Nanobody substitutions against a Prevotellaceae START-like domain-containing protein

The nanobody covered a mixed surface of helices, strands and loops on its target, a START-like domain-containing protein from Prevotellaceae. Acidic and other polar side chains lay there beside hydrophobic ones. All structures and outcomes below were computed from predicted interfaces, not measured.

Target sequence: MSKQQVLIERELQSNSKDRIWSIISDTDKLSRWIADEIQEEGKKLHFIWGDLQSSHDSRMATIAKKVKYHYIRLKWTDEEDPNAFLELRMEKSSISDNYVLFITDFAEPDDIDTMEDLWADNLDRLHQFSGL

Starting nanobody sequence: QVQLVESVGGLVQPGDSLRLSCAASGPSFNNYSMAWFRQVPGKEREFVSHINTDGFTFYADSVEGRFTISRDSAKRTVYLQMNTLAPEDTAAYYCAAKLAFRLGINAPSKYDSWGQGTLVTVSS

Modelled complex:
Amino acid sequence: MSKQQVLIERELQSNSKDRIWSIISDTDKLSRWIADEIQEEGKKLHFIWGDLQSSHDSRMATIAKKVKYHYIRLKWTDEEDPNAFLELRMEKSSISDNYVLFITDFAEPDDIDTMEDLWADNLDRLHQFSGL
Amino acid sequence: QVQLVESVGGLVQPGDSLRLSCAASGPSFNNYSMAWFRQVPGKEREFVSHINTDGFTFYADSVEGRFTISRDSAKRTVYLQMNTLAPEDTAAYYCAAKLAFRLGINAPSKYDSWGQGTLVTVSS
Repeated sequence: MSKQQVLIERELQSNSKDRIWSIISDTDKLSRWIADEIQEEGKKLHFIWGDLQSSHDSRMATIAKKVKYHYIRLKWTDEEDPNAFLELRMEKSSISDNYVLFITDFAEPDDIDTMEDLWADNLDRLHQFSGL
Repeated sequence: QVQLVESVGGLVQPGDSLRLSCAASGPSFNNYSMAWFRQVPGKEREFVSHINTDGFTFYADSVEGRFTISRDSAKRTVYLQMNTLAPEDTAAYYCAAKLAFRLGINAPSKYDSWGQGTLVTVSS
């Protein structure tokens, strides 16, 4: 039962490494586009969709690796595939001088289209909150 | 996608209990939030209950205190224990699954996989 890698990329309208790093690594910023609330305790991140005080969905991740100005990699604690992770990576485009966001996620073959739609929705939220 | 099959429902009397199960086949069961919805002919699907991958549960007001949702990861099964059934609980009951990091636990459009439904009739 092996998941397949799903790679999503989006050029962001900024050449500021500090701004891009904050939107992929700061839990207050991440809660504006990937979730509705993120609670951090040590290396654990509790993602919440909806309102914690009413009906909500939630999922726990561990920060597996964090390299400032490059990427953050998470592993869901409920994940059974040892090769699966979620990674947000920033790289500067040599053509436009803007940063490109690379999202690496993993899905069963039948879930790939759904996963791509979920990230497209997240990236729309990123644009709405940040202009990126 | 996960495939979902509900247990056979039934015909019961008011005040009776009934337990529905929903067997999931396919990989990654632990990555899905699970829910039960119900539908009376001529009406839209109504949210009944939801269970997160973390095990947190949520209920519609109309069933809270009477119904209990649970999941068993080893058996890849979700259950709905329905106690103190009333005629207004008569409906087709559907099991549904979605990826855990999506909003809208009570919105049918947010669920990726559905069972075929099972009829529960509570006689008047």

Numbering is sequential along each chain and follows no antibody scheme. Each mutant was made from, and compared with, the parent sequence, meaning the best design up to that point. Substituted positions always belong to the binder.

Mutant 1. According to the model, F to V at position 58 likely diminished binding. In the parent sequence, this CDR2 ring rested against target S55 and H56. Valine may have been too short to cover them, but the mutant could not be placed reliably on the target.

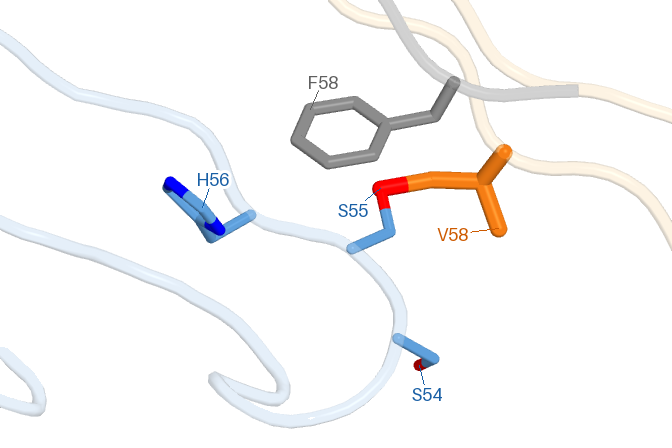
F to V at position 58 near target S54, S55 and H56, with the old side chain gray, the new one orange and target residues blue. Here and below, any dashes link polar atoms that lie close in one sampled model; the description keeps to bonds found in a majority of the models.

Mutant 2. For N to S at position 31, D to N at 54, F to Y at 58 and L to T at 99, the model indicated greatly impaired binding. Binder N31 had hydrogen-bonded to target K3 and D78, and binder D54 to target H46 and S58. Position 58 had lain against target S55 and H56, and position 99 against target T114 and L118. The new pose was uncertain, and the loss could not be assigned to any one substitution.

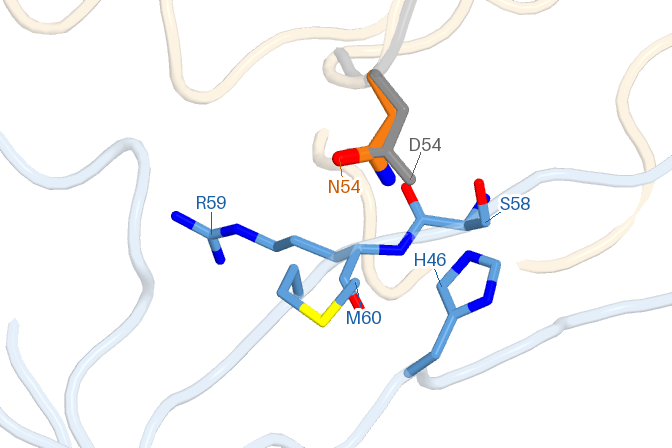
D to N at position 54, laid onto the parent pose, with target H46, S58, R59 and M60.

Mutant 3. Given F to L at position 101, the mutant was expected to fall short of the parent sequence in binding. This CDR3 phenylalanine had contacted target W49 and L118, and its backbone had hydrogen-bonded to W49. A smaller, branched side chain may have fitted that hydrophobic patch less well, although no dependable pose confirmed this.

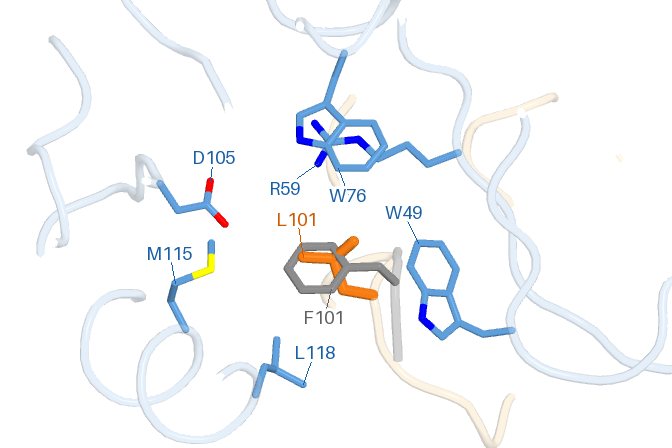
F to L at position 101, with target W49, R59, W76, D105, M115 and L118.

Mutant 4. With N to Q at position 30, Y to R at 32, L to M at 99 and L to P at 103, the binder was predicted to bind less strongly. In CDR1, N30 and Y32 had hydrogen-bonded to target E80 and D111, respectively. In CDR3, L99 had met target T114 and L118, and L103 target W49. Proline might have distorted CDR3, but the pose was unresolved and the effects could not be separated.

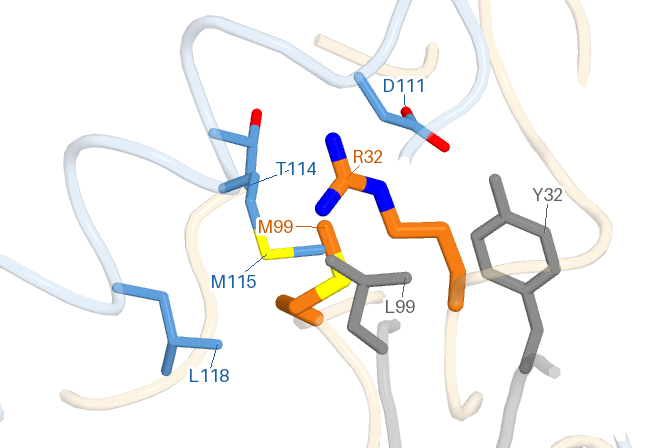
L to M at position 99 and Y to R at 32, with target D111, T114, M115 and L118.

Mutant 5. Next to the parent sequence, the mutant with T to E at position 53 was predicted to bind far worse. The CDR2 threonine had hydrogen-bonded to target D78 and the backbone of target S58. No reliable pose emerged, but glutamate plausibly crowded this spot and brought negative charge close to D78.

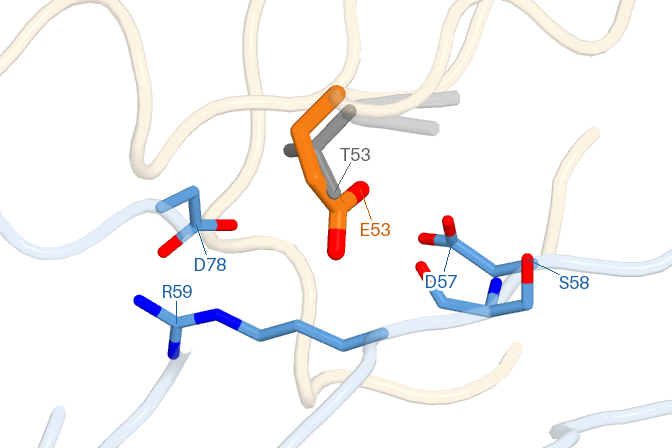
T to E at position 53, laid onto the parent pose, with target D57, S58, R59 and D78.

Mutant 6. The binder bearing F to Y at position 58 underperformed the parent sequence in computed binding. Tyrosine only added a hydroxyl to the ring that had covered target S55 and H56. With the new placement uncertain, the contacts did not explain the loss.

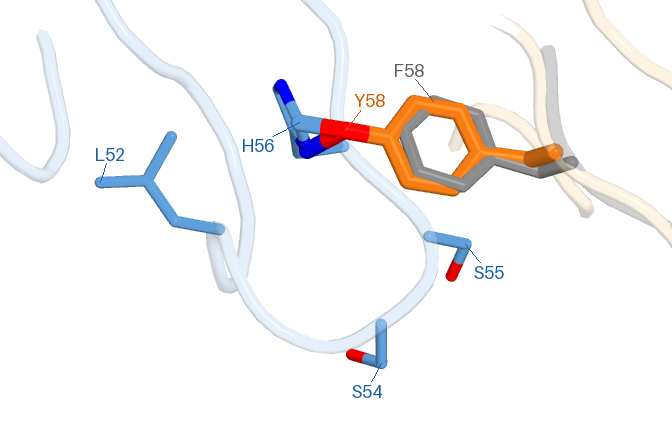
F to Y at position 58, with target L52, S54, S55 and H56.

Mutant 7. By the model's account, L to F at position 103 likely enhanced binding greatly. Leucine had reached only target W49, whereas phenylalanine also lay against target W33, I34, A35, D36 and R125. The broad ring probably filled space that leucine had left open. The pose shifted: binder Q1 gained hydrogen bonds to target D110 and T114, and binder S28 to target D111, while CDR1 lost contact with target E108 and E80. This mutant became the parent sequence.

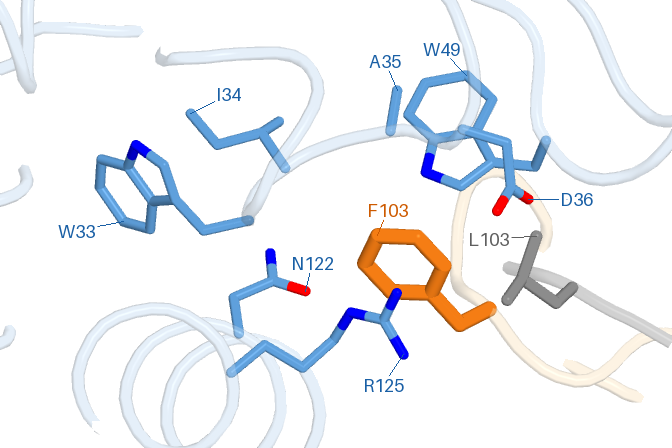
L to F at position 103, with target W33, I34, A35, D36, W49, N122 and R125.

Mutant 8. The prediction for L to V at position 99 was severely impaired binding. Leucine had rested on target T114. Valine is shorter and branches nearer the backbone, so it may have failed to reach that helix, though its own contacts could not be established.

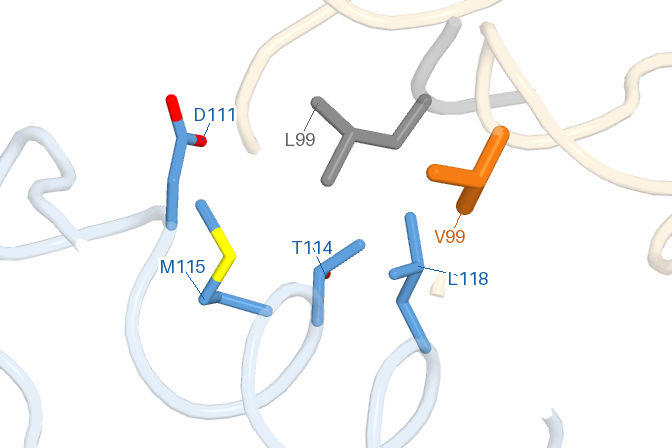
L to V at position 99, with target D111, T114, M115 and L118.

Mutant 9. Given F to N at position 103, binding was expected to fall below that of the parent sequence. Asparagine kept target W49 but lost target W33 through D36 and R125. The pose moved, and binder S28 returned from target D111 to E108. A small amide apparently could not replace the ring's broad surface.

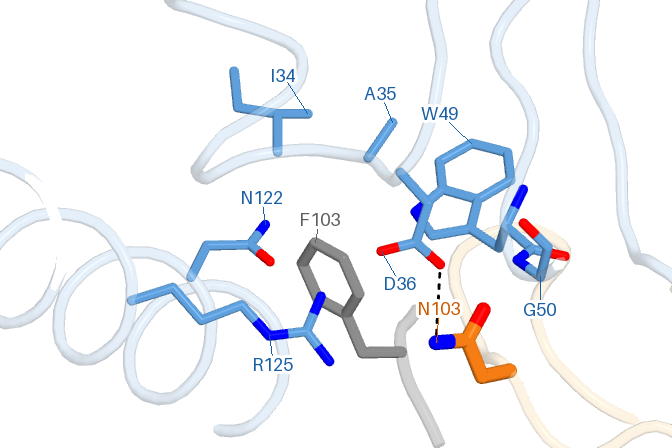
F to N at position 103, with target I34, A35, D36, W49 and R125.

Mutant 10. After R to I at position 102, the nanobody was modelled to bind less strongly. Arginine had leaned on target L118 and formed a salt bridge with target D121. Isoleucine merely grazed target T114, and the shifted pose traded hydrogen bonds to target D110, D111 and T114 for ones to E108 and E80. Both reach and positive charge seemed useful beside this acidic helix.

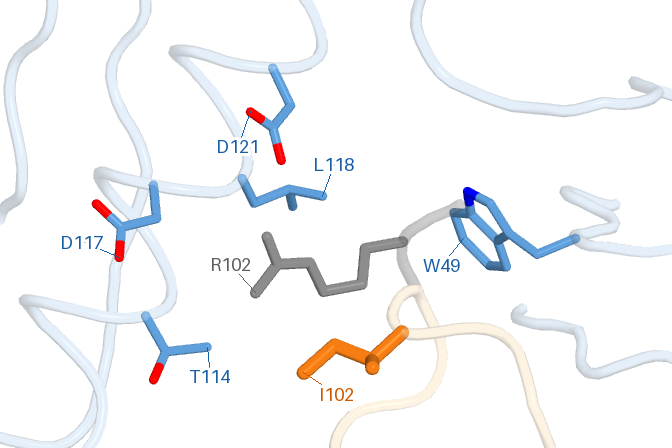
R to I at position 102, with target W49, T114, D117, L118 and D121.

Mutant 11. Compared with the parent sequence, N to H at position 52 gave much worse predicted binding. Asparagine had hydrogen-bonded to the backbone of target H56 and sat against target D57. The bulkier ring may have lacked room there, but the mutant had no trustworthy pose.

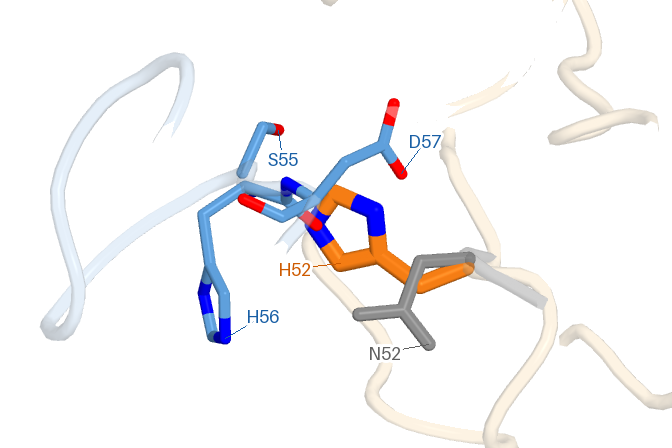
N to H at position 52, laid onto the parent pose, with target S55, H56 and D57.

Mutant 12. The binder carrying I to V at position 105 outperformed the parent sequence in predicted binding. Both CDR3 side chains contacted target W49, S55 and H56, and binder F101 lost its backbone hydrogen bond to W49, so the contacts did not account for the gain. V105 was carried forward.

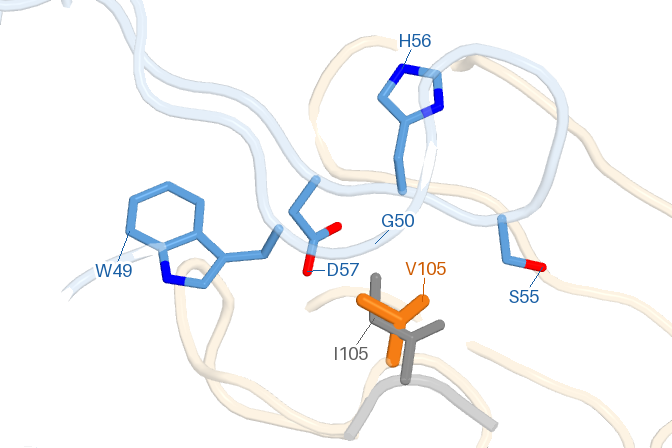
I to V at position 105, with target W49, G50, S55, H56 and D57.

Mutant 13. From the model, V to R at position 105 likely diminished binding sharply. Arginine gave up valine's hold on target W49, S55 and H56 and found no stable partner. Nearby contacts rearranged, with binder H50 leaving target S55 and binder F58 replacing binder F56 on target H56. A long, charged side chain probably did not fit this site.

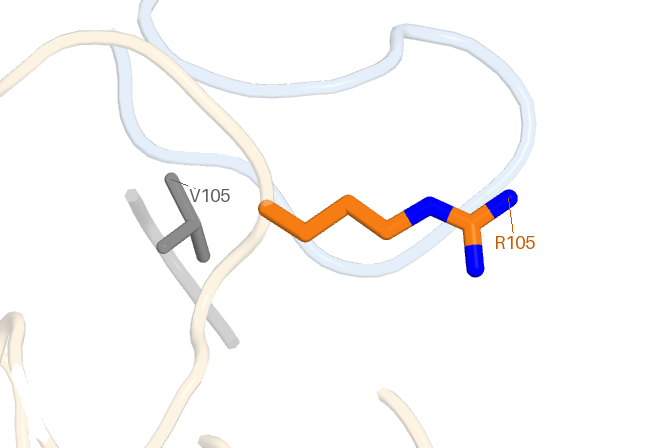
V to R at position 105, with the old binder laid onto the new pose and no target residue close enough to draw.

Mutant 14. For L to W at position 99, the model indicated improved binding. Leucine had touched only target T114, while tryptophan spanned target D111, T114 and L118. Its large ring system presumably covered successive helical turns, consistent with the loss seen for the shorter valine. Binder A100 also replaced binder F101 against target D57, and binder Y32 stopped packing against target D111. W99 joined the parent sequence.

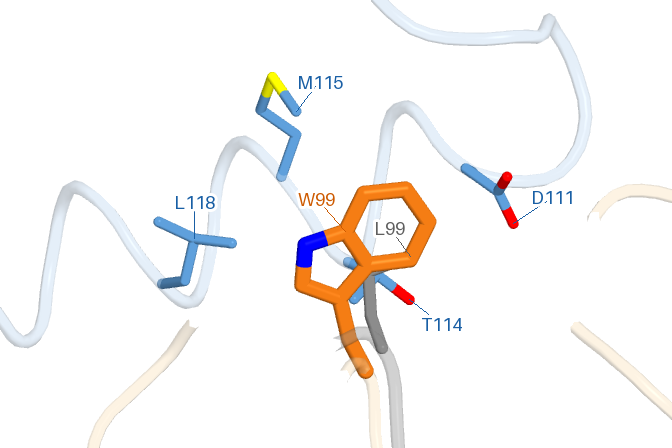
L to W at position 99, with target D111, T114, M115 and L118.

Mutant 15. Given S to N at position 33, N to G at 52, A to R at 100 and F to M at 101, the mutant was expected to surpass the parent sequence in binding. Binder N33 kept serine's hydrogen bond to target D57 and added packing. Glycine lost the bond to target H56, but may have made room for binder T53, which gained hydrogen bonds to D57. Where alanine had touched D57, binder R100 formed a salt bridge with target D78, despite lying against the like-charged target R59. Binder M101 kept target W49 and R59, exchanged target S58 for W76, and restored the backbone bond to W49. Elsewhere, binder Y32 lost its hydrogen bond to target D111, binder K98 its salt bridge to D57, and binder F103 its contact with W49. All four substitutions were kept, and none could be credited alone.

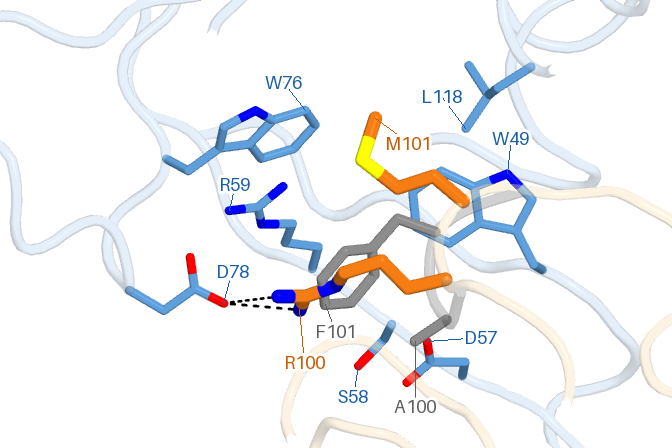
F to M at position 101 and A to R at 100, with target W49, D57, S58, R59, W76 and D78.

Mutant 16. With G to P at position 52, D to L at 54, F to D at 56 and F to L at 103, the binder was predicted to bind far less strongly. Proline, like glycine, only brushed target H56 and D57. Position 54 exchanged hydrogen bonds to target D57 and S58 for contact with target D78, and binder T53 also lost D57. Aspartate at 56 scarcely reached target H56, where the ring had rested. Binder L103 regained target W49 but lost target W33, I34 and A35. Lost hydrogen bonds and aromatic packing may both have contributed, and the parent sequence stood.

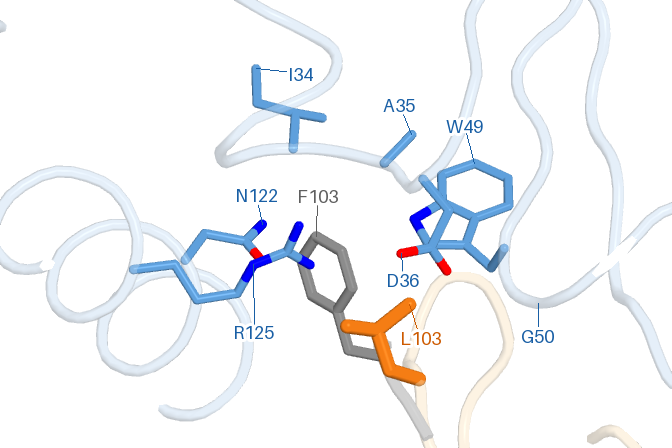
F to L at position 103, with target I34, A35, D36, W49 and R125.

The best design was mutant 15, predicted to bind far better than the starting nanobody. It differed from the start by N33, G52, W99, R100, M101, F103 and V105.

Final sequence: QVQLVESVGGLVQPGDSLRLSCAASGPSFNNYNMAWFRQVPGKEREFVSHIGTDGFTFYADSVEGRFTISRDSAKRTVYLQMNTLAPEDTAAYYCAAKWRMRFGVNAPSKYDSWGQGTLVTVSS

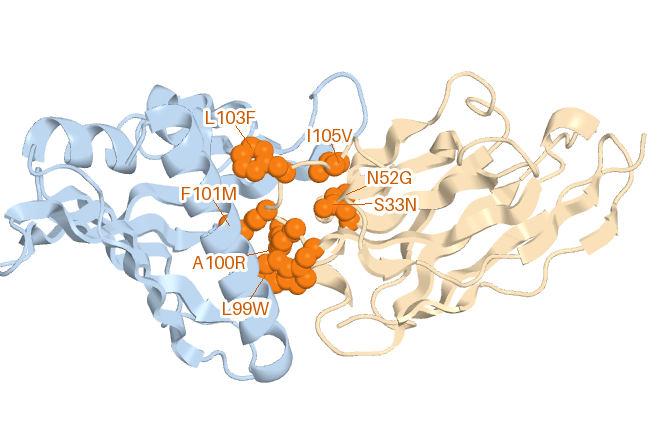
The final complex, with the target pale blue, the binder pale orange and side chains that differ from the start as orange spheres.

Against this target, the predictions favored large aromatic side chains at two CDR3 positions: tryptophan at 99 along the target helix from D111 to L118, and phenylalanine at 103 against target W33 through D36 and R125. They also favored arginine at 102 opposite target D121 and a compact hydrophobic residue at 105. In CDR2, they preferred phenylalanine at 58 and short hydrogen-bonding residues at 53 and 54 facing target D57 and S58, although 54 was never changed alone. Binder N33, G52, R100 and M101 were supported only as a group. The predictions disfavored smaller side chains at 99 and 103, histidine at 52, glutamate at 53, valine or tyrosine at 58, leucine at 101, isoleucine at 102 and arginine at 105.